Design review of a minibinder against the molybdopterin synthase sulfur carrier subunit

The target was the molybdopterin synthase sulfur carrier subunit from an Acidobacteriota bacterium.

Target sequence: MGPARRWPAAGRLRQGRGGGQGAGQGALKLTFRIPGPLLSFTGGRTVVDAEAEASTVAEALDQLWRLYPGLRDRVLTEQGQVRPHVNVFVGPDSIRDTGGLSTPLEGRVEIAIIPAVSGGVAPGRDG

Starting binder sequence: MSKEETRRMIERFFAEMENPANPDGIEYLVSQLVKRGAPLEDVLEGAREVLRGRPERDEVVRMIEEFYHRIKAEAAQ

This is the structural model for those sequences.
């Protein structure tokens, strides 16, 4: 269950933390919405509530990967970018319009993972 | 939520969809509109306008209405 040998995130830093408290990160209350094709990775849960010290979408999604490691590859490429046929929304806004994975977050947020097309690339988004 | 704001939210949402007839996306959009107090008539009008000329329009509008009623009913329990 711990395929994310991932960044030793806050764990090690908390042991040795002497300066700032996670350098501008705040605790977020997170609600993730999981689309039908991915429900097998969450045991059928369409809504996942969590908390994390995070200030961006990328950092919030790291918490989701910790809970359900199988989701990461379905949402992100090996290079860590959101797949072209996947949309990530924060509330009503696509992160493609707000700064991608670096989109800043605060307070209580709802994040949805929504396939853009069934089985294809979303051609309406020219970069 | 004003009618213009409703239409604009719908427009931004579907701008990223090649095939808007995605039930997960539509349910999520409707949940966001209901939370913000958008009246059903504004939601349907906005959807019809935004999806004008798209072959999936009627199917998507039907799904929007179905999800709207379901989500509102769940909120009233």
């Amino acid at each position: 269950m711990g395929p994310a040998r991932r960044w030793p995130a806050a764990g090690r830093l908390r042991q040795g933390r002497g300066g700032g408290q996670g350098a501008g990160q705040g605790a977020l209350k997170l609600t993730f919405r999981i689309p039908g094709p991915l429900l097998s990775f969450t045991g059928g849960r369409t809504v996942v509530d969590a908390e994390a010290e995070a200030s961006t979408v990328a950092e919030a999604l790291d918490q989701l990967w910790r809970l359900y490691p199988g989701l990461r590859d379905r949402v992100l490429t090996e290079q860590g970018q959101v797949r072209p046929h996947v949309n990530v929304f924060v509330g009503p806004d696509s992160i493609r319009d707000t700064g991608g994975l670096s989109t800043p977050l605060e307070g209580r947020v709802e994040i949805a993972i929504i396939p853009a097309v069934s089985g294809g690339v979303a051609p309406g988004r020219d970069g | 939520m004003s009618k213009e704001e409703t239409r604009r939210m719908i427009e931004r949402f579907f701008a990223e969809m090649e095939n808007p007839a995605n039930p997960d996306g539509i349910e999520y959009l409707v949940s966001q509109l209901v939370k913000r107090g958008a009246p059903l008539e504004d939601v349907l009008e906005g959807a019809r306008e935004v999806l004008r000329g798209r072959p999936e329009r009627d199917e998507v509008v039907r799904m929007i209405e179905e999800f709207y009623h379901r989500i509102k009913a769940e909120a009233a329990q």

All structures and binding effects described here were computed, and none was measured.

The first variant changed the starting binder by R12→W + R36→I, and predicted binding fell sharply. Binder R12, on the first helix, had formed a salt bridge with target D93, while R36, on the second, had rested against target P92. The variant could not be placed reliably on the target, so its contacts were unknown. Losing the salt bridge was a plausible cost, but neither mutation was tested alone. The starting design remained the current lead.

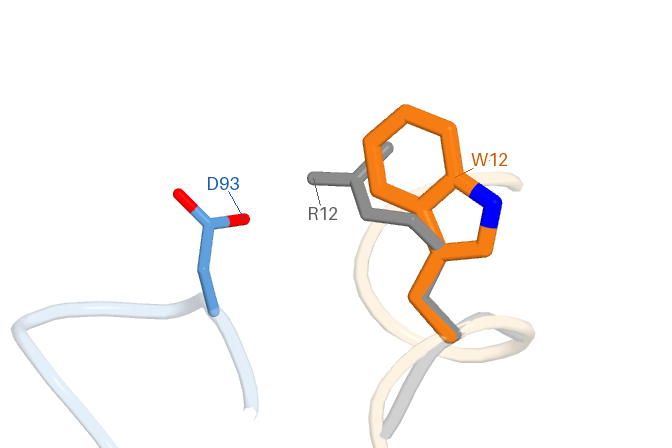
R12→W overlaid on the earlier pose, with the old side chain in gray, the new one in orange and target D93 in blue. Each close-up shows one of several predicted models, with close polar atoms joined by dashes; the text goes by what most predictions agree on, which may be fewer bonds.

With K35→I in place, modelled binding was weaker than for the current lead. On the binder's second helix, K35 had paired with target E110 despite lying near the like charge of target R33. Isoleucine made no lasting contact, and binder M17 also lost touch with target F89. The salt bridge seemed to be worth more than any relief from repulsion.

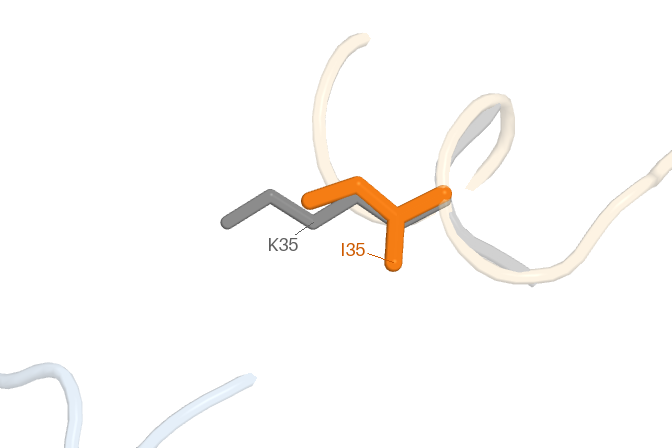
K35→I with the old binder overlaid on the new pose and no target residue near enough to draw.

Carrying E18→Q + Y28→F, the binder was predicted to be greatly impaired relative to the current lead. In the binder's loop, Q18 kept the contact with target V117 and added a backbone hydrogen bond to target A116. On the second helix, F28 still lay against target R33, F89, G91, A112 and I114, but lacked the tyrosine's hydrogen bond to the G91 backbone and its contact with E110. The missing hydroxyl was a likely cause, though the loop mutation could have contributed.

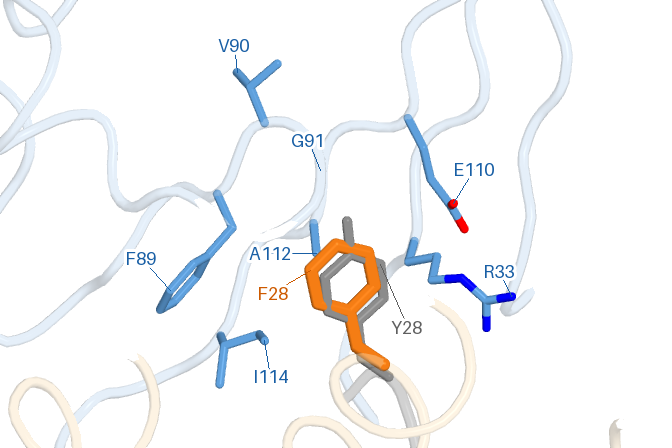
Y28→F among target R33, F89, G91, E110, A112 and I114.

Owing to F13→V + E18→D, the modelled complex weakened greatly. On the binder's first helix, V13 still touched target F89, though with a smaller side chain and no aromatic ring. Binder D18 exchanged the glutamate's contact with target V117 for a hydrogen bond to the backbone of target S118. Shortening either side chain could have loosened the fit.

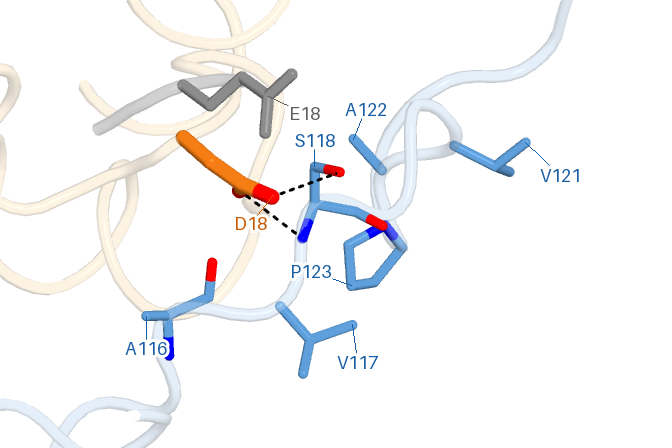
E18→D near target A116, V117 and S118.

For E16→D + Y28→L, the prediction was a steep drop in binding. On the binder's first helix, E16 had touched target S94 and formed a salt bridge with target R96, while Y28 had covered the strand surface around target F89. No dependable binding geometry emerged for the variant. Leucine lacked both the ring and the hydroxyl of tyrosine, a reasonable explanation that could not be separated from the shortening at position 16.

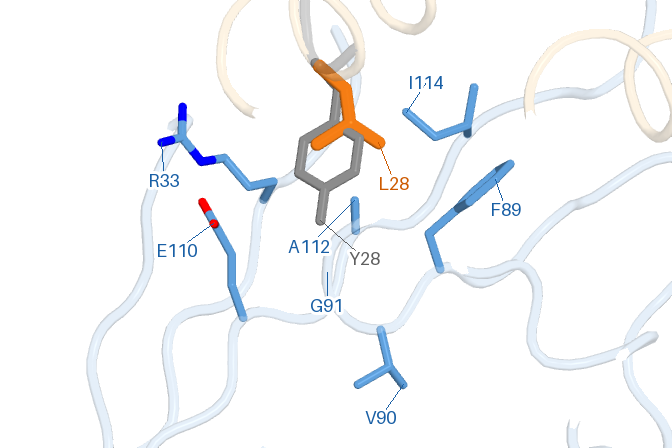
Y28→L overlaid on the earlier pose, among target R33, F89, G91, E110, A112 and I114.

With A75→M in place, predicted binding was about the same as for the current lead. This position, on the binder's fourth helix, made no persistent target contact with either side chain. The binder shifted and its M17 left target F89, without evident net effect. The mutation was not kept.

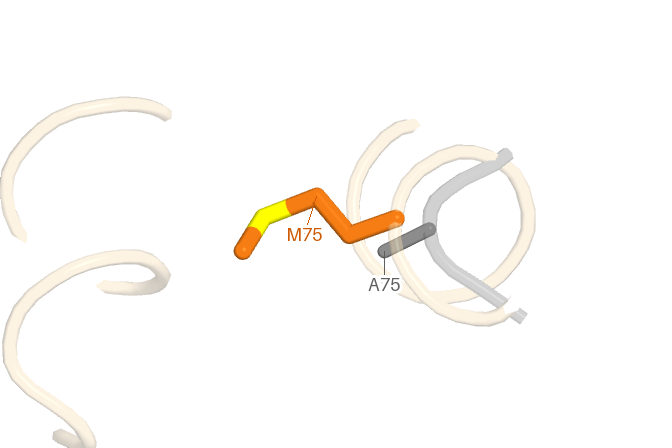
A75→M with the old binder overlaid on the new pose and no target residue within drawing range.

Carrying E16→R, the binder improved on the current lead in predicted binding. The glutamate had paired with target R96 but also sat near the negative charge of target D97. Arginine formed a salt bridge with D97 instead, kept the contact with target S94 and made a hydrogen bond from its backbone to target N87. Binder N19 also gained a backbone hydrogen bond with target A116. Turning the repulsion from D97 into an attraction probably helped, and this variant became the current lead.

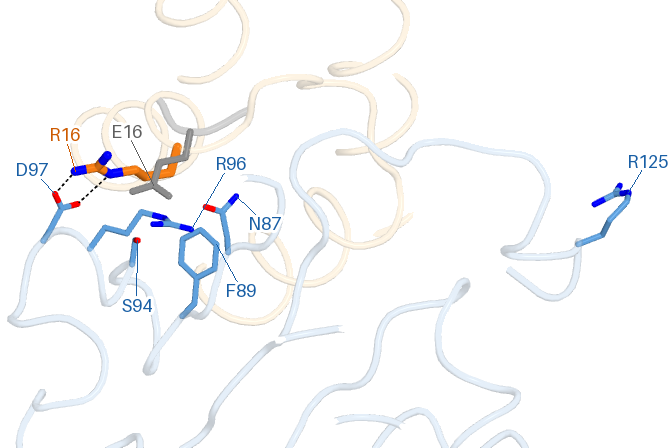
E16→R with target N87, F89, S94, R96 and D97.

Owing to G25→F + K35→F, both on the second helix, the complex was predicted to weaken severely. Binder F25 settled against target I114, which glycine had only grazed, but F35 lost the salt bridge with target E110 and found no stable replacement. The binder moved, bringing its F13 to target P92 and breaking the bond between its N19 and target A116. The result echoed the earlier loss of K35, although the added bulk at position 25 might also have disturbed the fit.

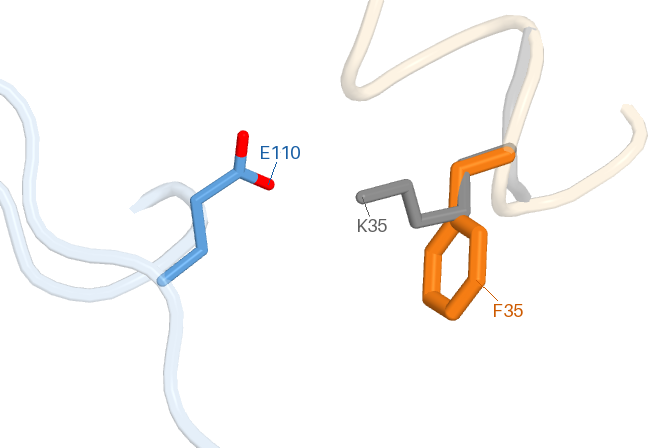
K35→F near target E110.

The call for E18→L was that predicted binding stayed flat. This binder loop position moved from target V117 to target H85 and A116. As the pose changed, binder R12 lost its salt bridge with target D93, and binder N19 its backbone bond with A116. Gains and losses may have cancelled, and the current lead retained E18.

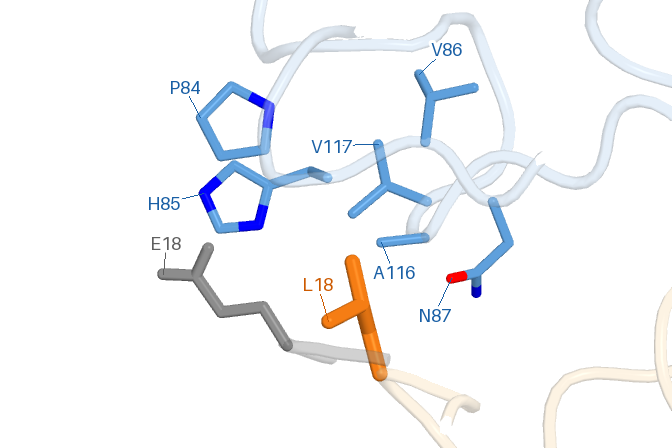
E18→L near target H85, N87, A116 and V117.

With E5→A + D24→Y in place, computed binding was stronger than for the current lead. Position 5, on the binder's first helix, had no regular target contact before or after. On the second helix, D24 had touched target P35 and hydrogen bonded to the backbone of target G36, whereas tyrosine spread across target P35, G36, P37 and V117. In the adjusted pose, binder E18 gained a hydrogen bond to target H85 and binder N22 reached V117, while binder M17 left target I114 and binder N19 lost its bond with target A116. An aromatic ring lying on a proline and glycine surface was the likelier source of the gain, though it was not tested alone. Both mutations were carried forward in the new current lead.

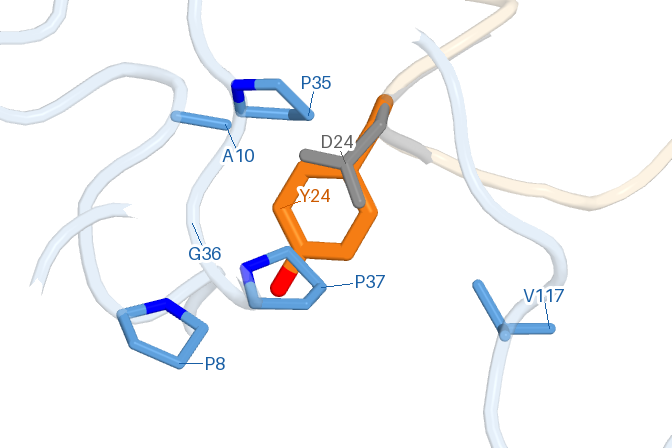
D24→Y with the old binder overlaid on the new pose, near target P35, G36, P37 and V117.

Carrying M9→F + P20→F, the binder was heavily impaired in predicted binding. On its first helix, F9 touched target P92 as methionine had, and loop position 20 had no consistent target contact in either form. The pose moved, but the contacts did not explain the loss. Crowding at position 9 or a less constrained loop were both possible.

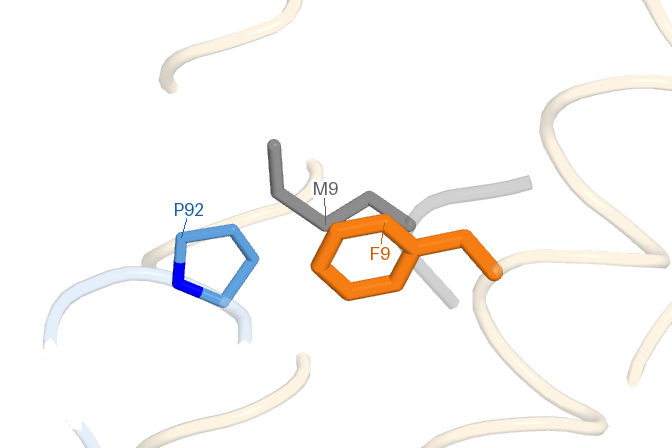
M9→F beside target P92.

After P55→A, the modelled complex held about as well as before. Neither residue engaged the target steadily from this later binder loop, which fitted the neutral result. The current lead kept its proline.

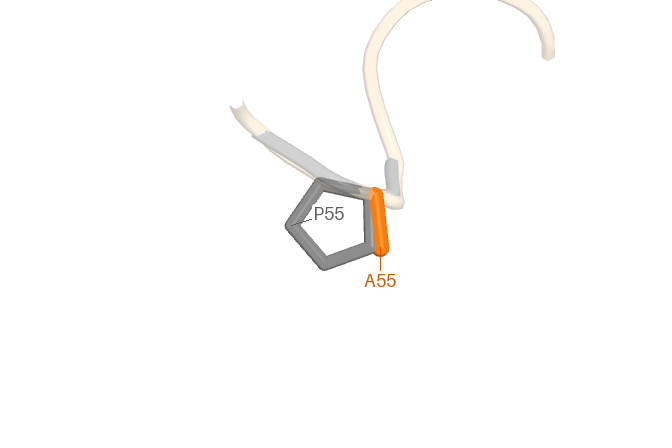
P55→A with the old binder overlaid on the new pose and no target residue close enough to show.

For F13→L, predicted binding went down. Binder L13 still met target F89, so the position kept its partner. The loss suggested that an aromatic ring fitted against F89 better than a smaller aliphatic side chain, a reading consistent with the earlier variant containing F13→V.

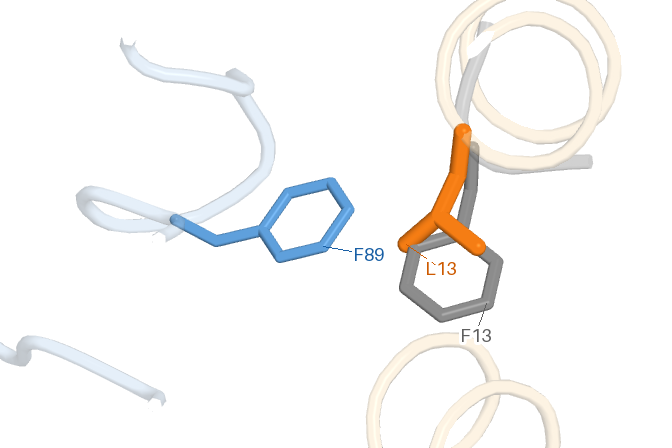
F13→L beside target F89.

With Q32→T in place, binding was expected to be far weaker than for the current lead. From the binder's second helix, glutamine had lain against target G91 and hydrogen bonded to target E110. Threonine gave up both and touched target P92 instead. It was probably too short to reach E110, and its branched side chain may also have suited the helix less well.

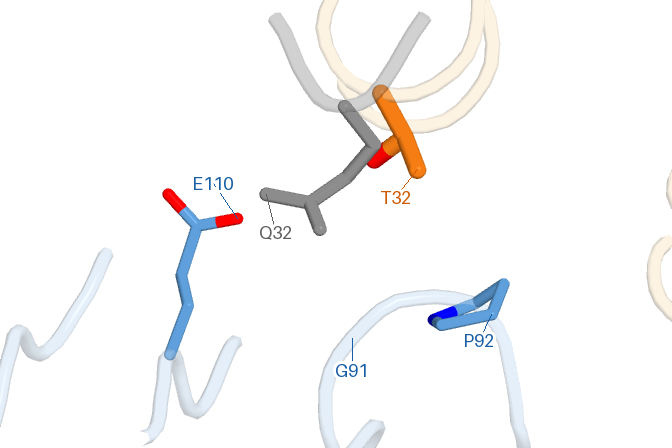
Q32→T with target G91, P92 and E110.

Carrying N19→A, the binder fell behind the current lead in modelled binding. The loop asparagine had only brushed target V117, whereas alanine sat against V117 and S118 and made a backbone hydrogen bond with target A116. Binder M17 gained target I114 and A116, and binder E18 also bonded to the A116 backbone. However, the rearrangement took M17 off target F89 and separated binder N22 and Y24 from V117. The new loop contacts apparently did not repay what they displaced.

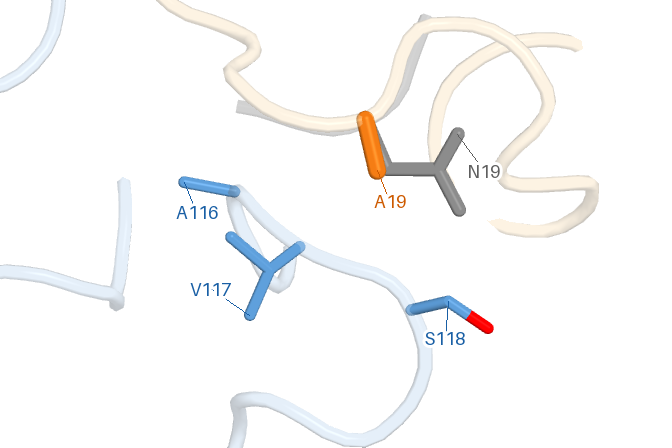
N19→A with the old binder overlaid on the new pose, near target A116, V117 and S118.

Following M9→I + P23→V, the predicted strength of the complex was essentially unchanged. Binder I9 preserved the contact with target P92. At the start of the second helix, P23 had scarcely reached target V117, and valine met target W7 in a shifted pose. That new contact brought no evident net benefit, and neither mutation was kept.

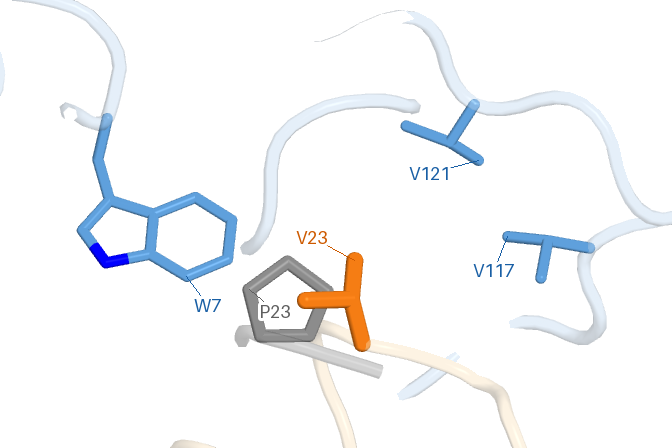
P23→V with target W7, V117 and V121.

The call for E56→I was no appreciable change in predicted binding. On the binder's fourth helix, neither glutamate nor isoleucine held a sustained contact with the target, so the added hydrophobic surface probably had nothing to contribute. The current lead stood.

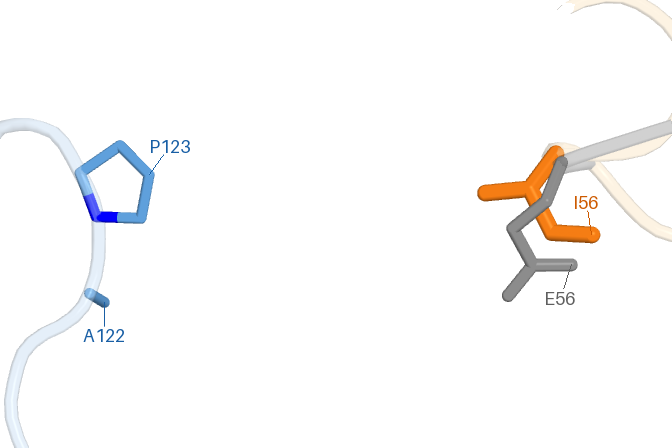
E56→I with target A122 and P123.

The best design overall carried E5→A + E16→R + D24→Y. It was predicted to bind far better than the starting design, and its interface was modelled with confidence.

Final binder sequence: MSKEATRRMIERFFARMENPANPYGIEYLVSQLVKRGAPLEDVLEGAREVLRGRPERDEVVRMIEEFYHRIKAEAAQ

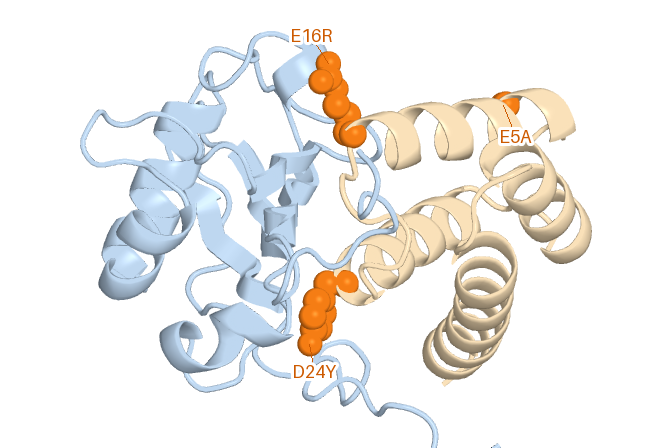
The whole final complex, with the target in pale blue, the binder in pale orange and the side chains changed by E5→A + E16→R + D24→Y as orange spheres.

Taken together, the predictions favored a binder that covered the target's strand surface around F89 with aromatic side chains and supported them with polar contacts. Binder position 13 did best as phenylalanine, and Y28 offered both broad packing and a hydrogen bond to the target G91 backbone, although it was only ever changed alongside another residue. Target E110 was best served by the long polar side chains of binder Q32 and K35, each supported by a single mutation. Arginine was preferred to glutamate at binder position 16, facing target D97. Tyrosine at position 24, introduced together with A5, appeared to suit the patch from target P35 to P37. Binder R12 at target D93, and M9 and R36 at target P92, formed one edge of the interface, while the loop residues M17, E18 and N22 reached target F89, H85 and the P115 backbone, respectively.

The predictions argued against shortening binder Q32, replacing K35 with a hydrophobic residue or trimming the central aromatic side chains. They also favored keeping N19, even though alanine there made more direct contact. Paired mutations that added bulky aromatics at positions 9, 12, 20 or 25 fared poorly, and changes away from the interface at 55, 56 and 75 brought no predicted gain.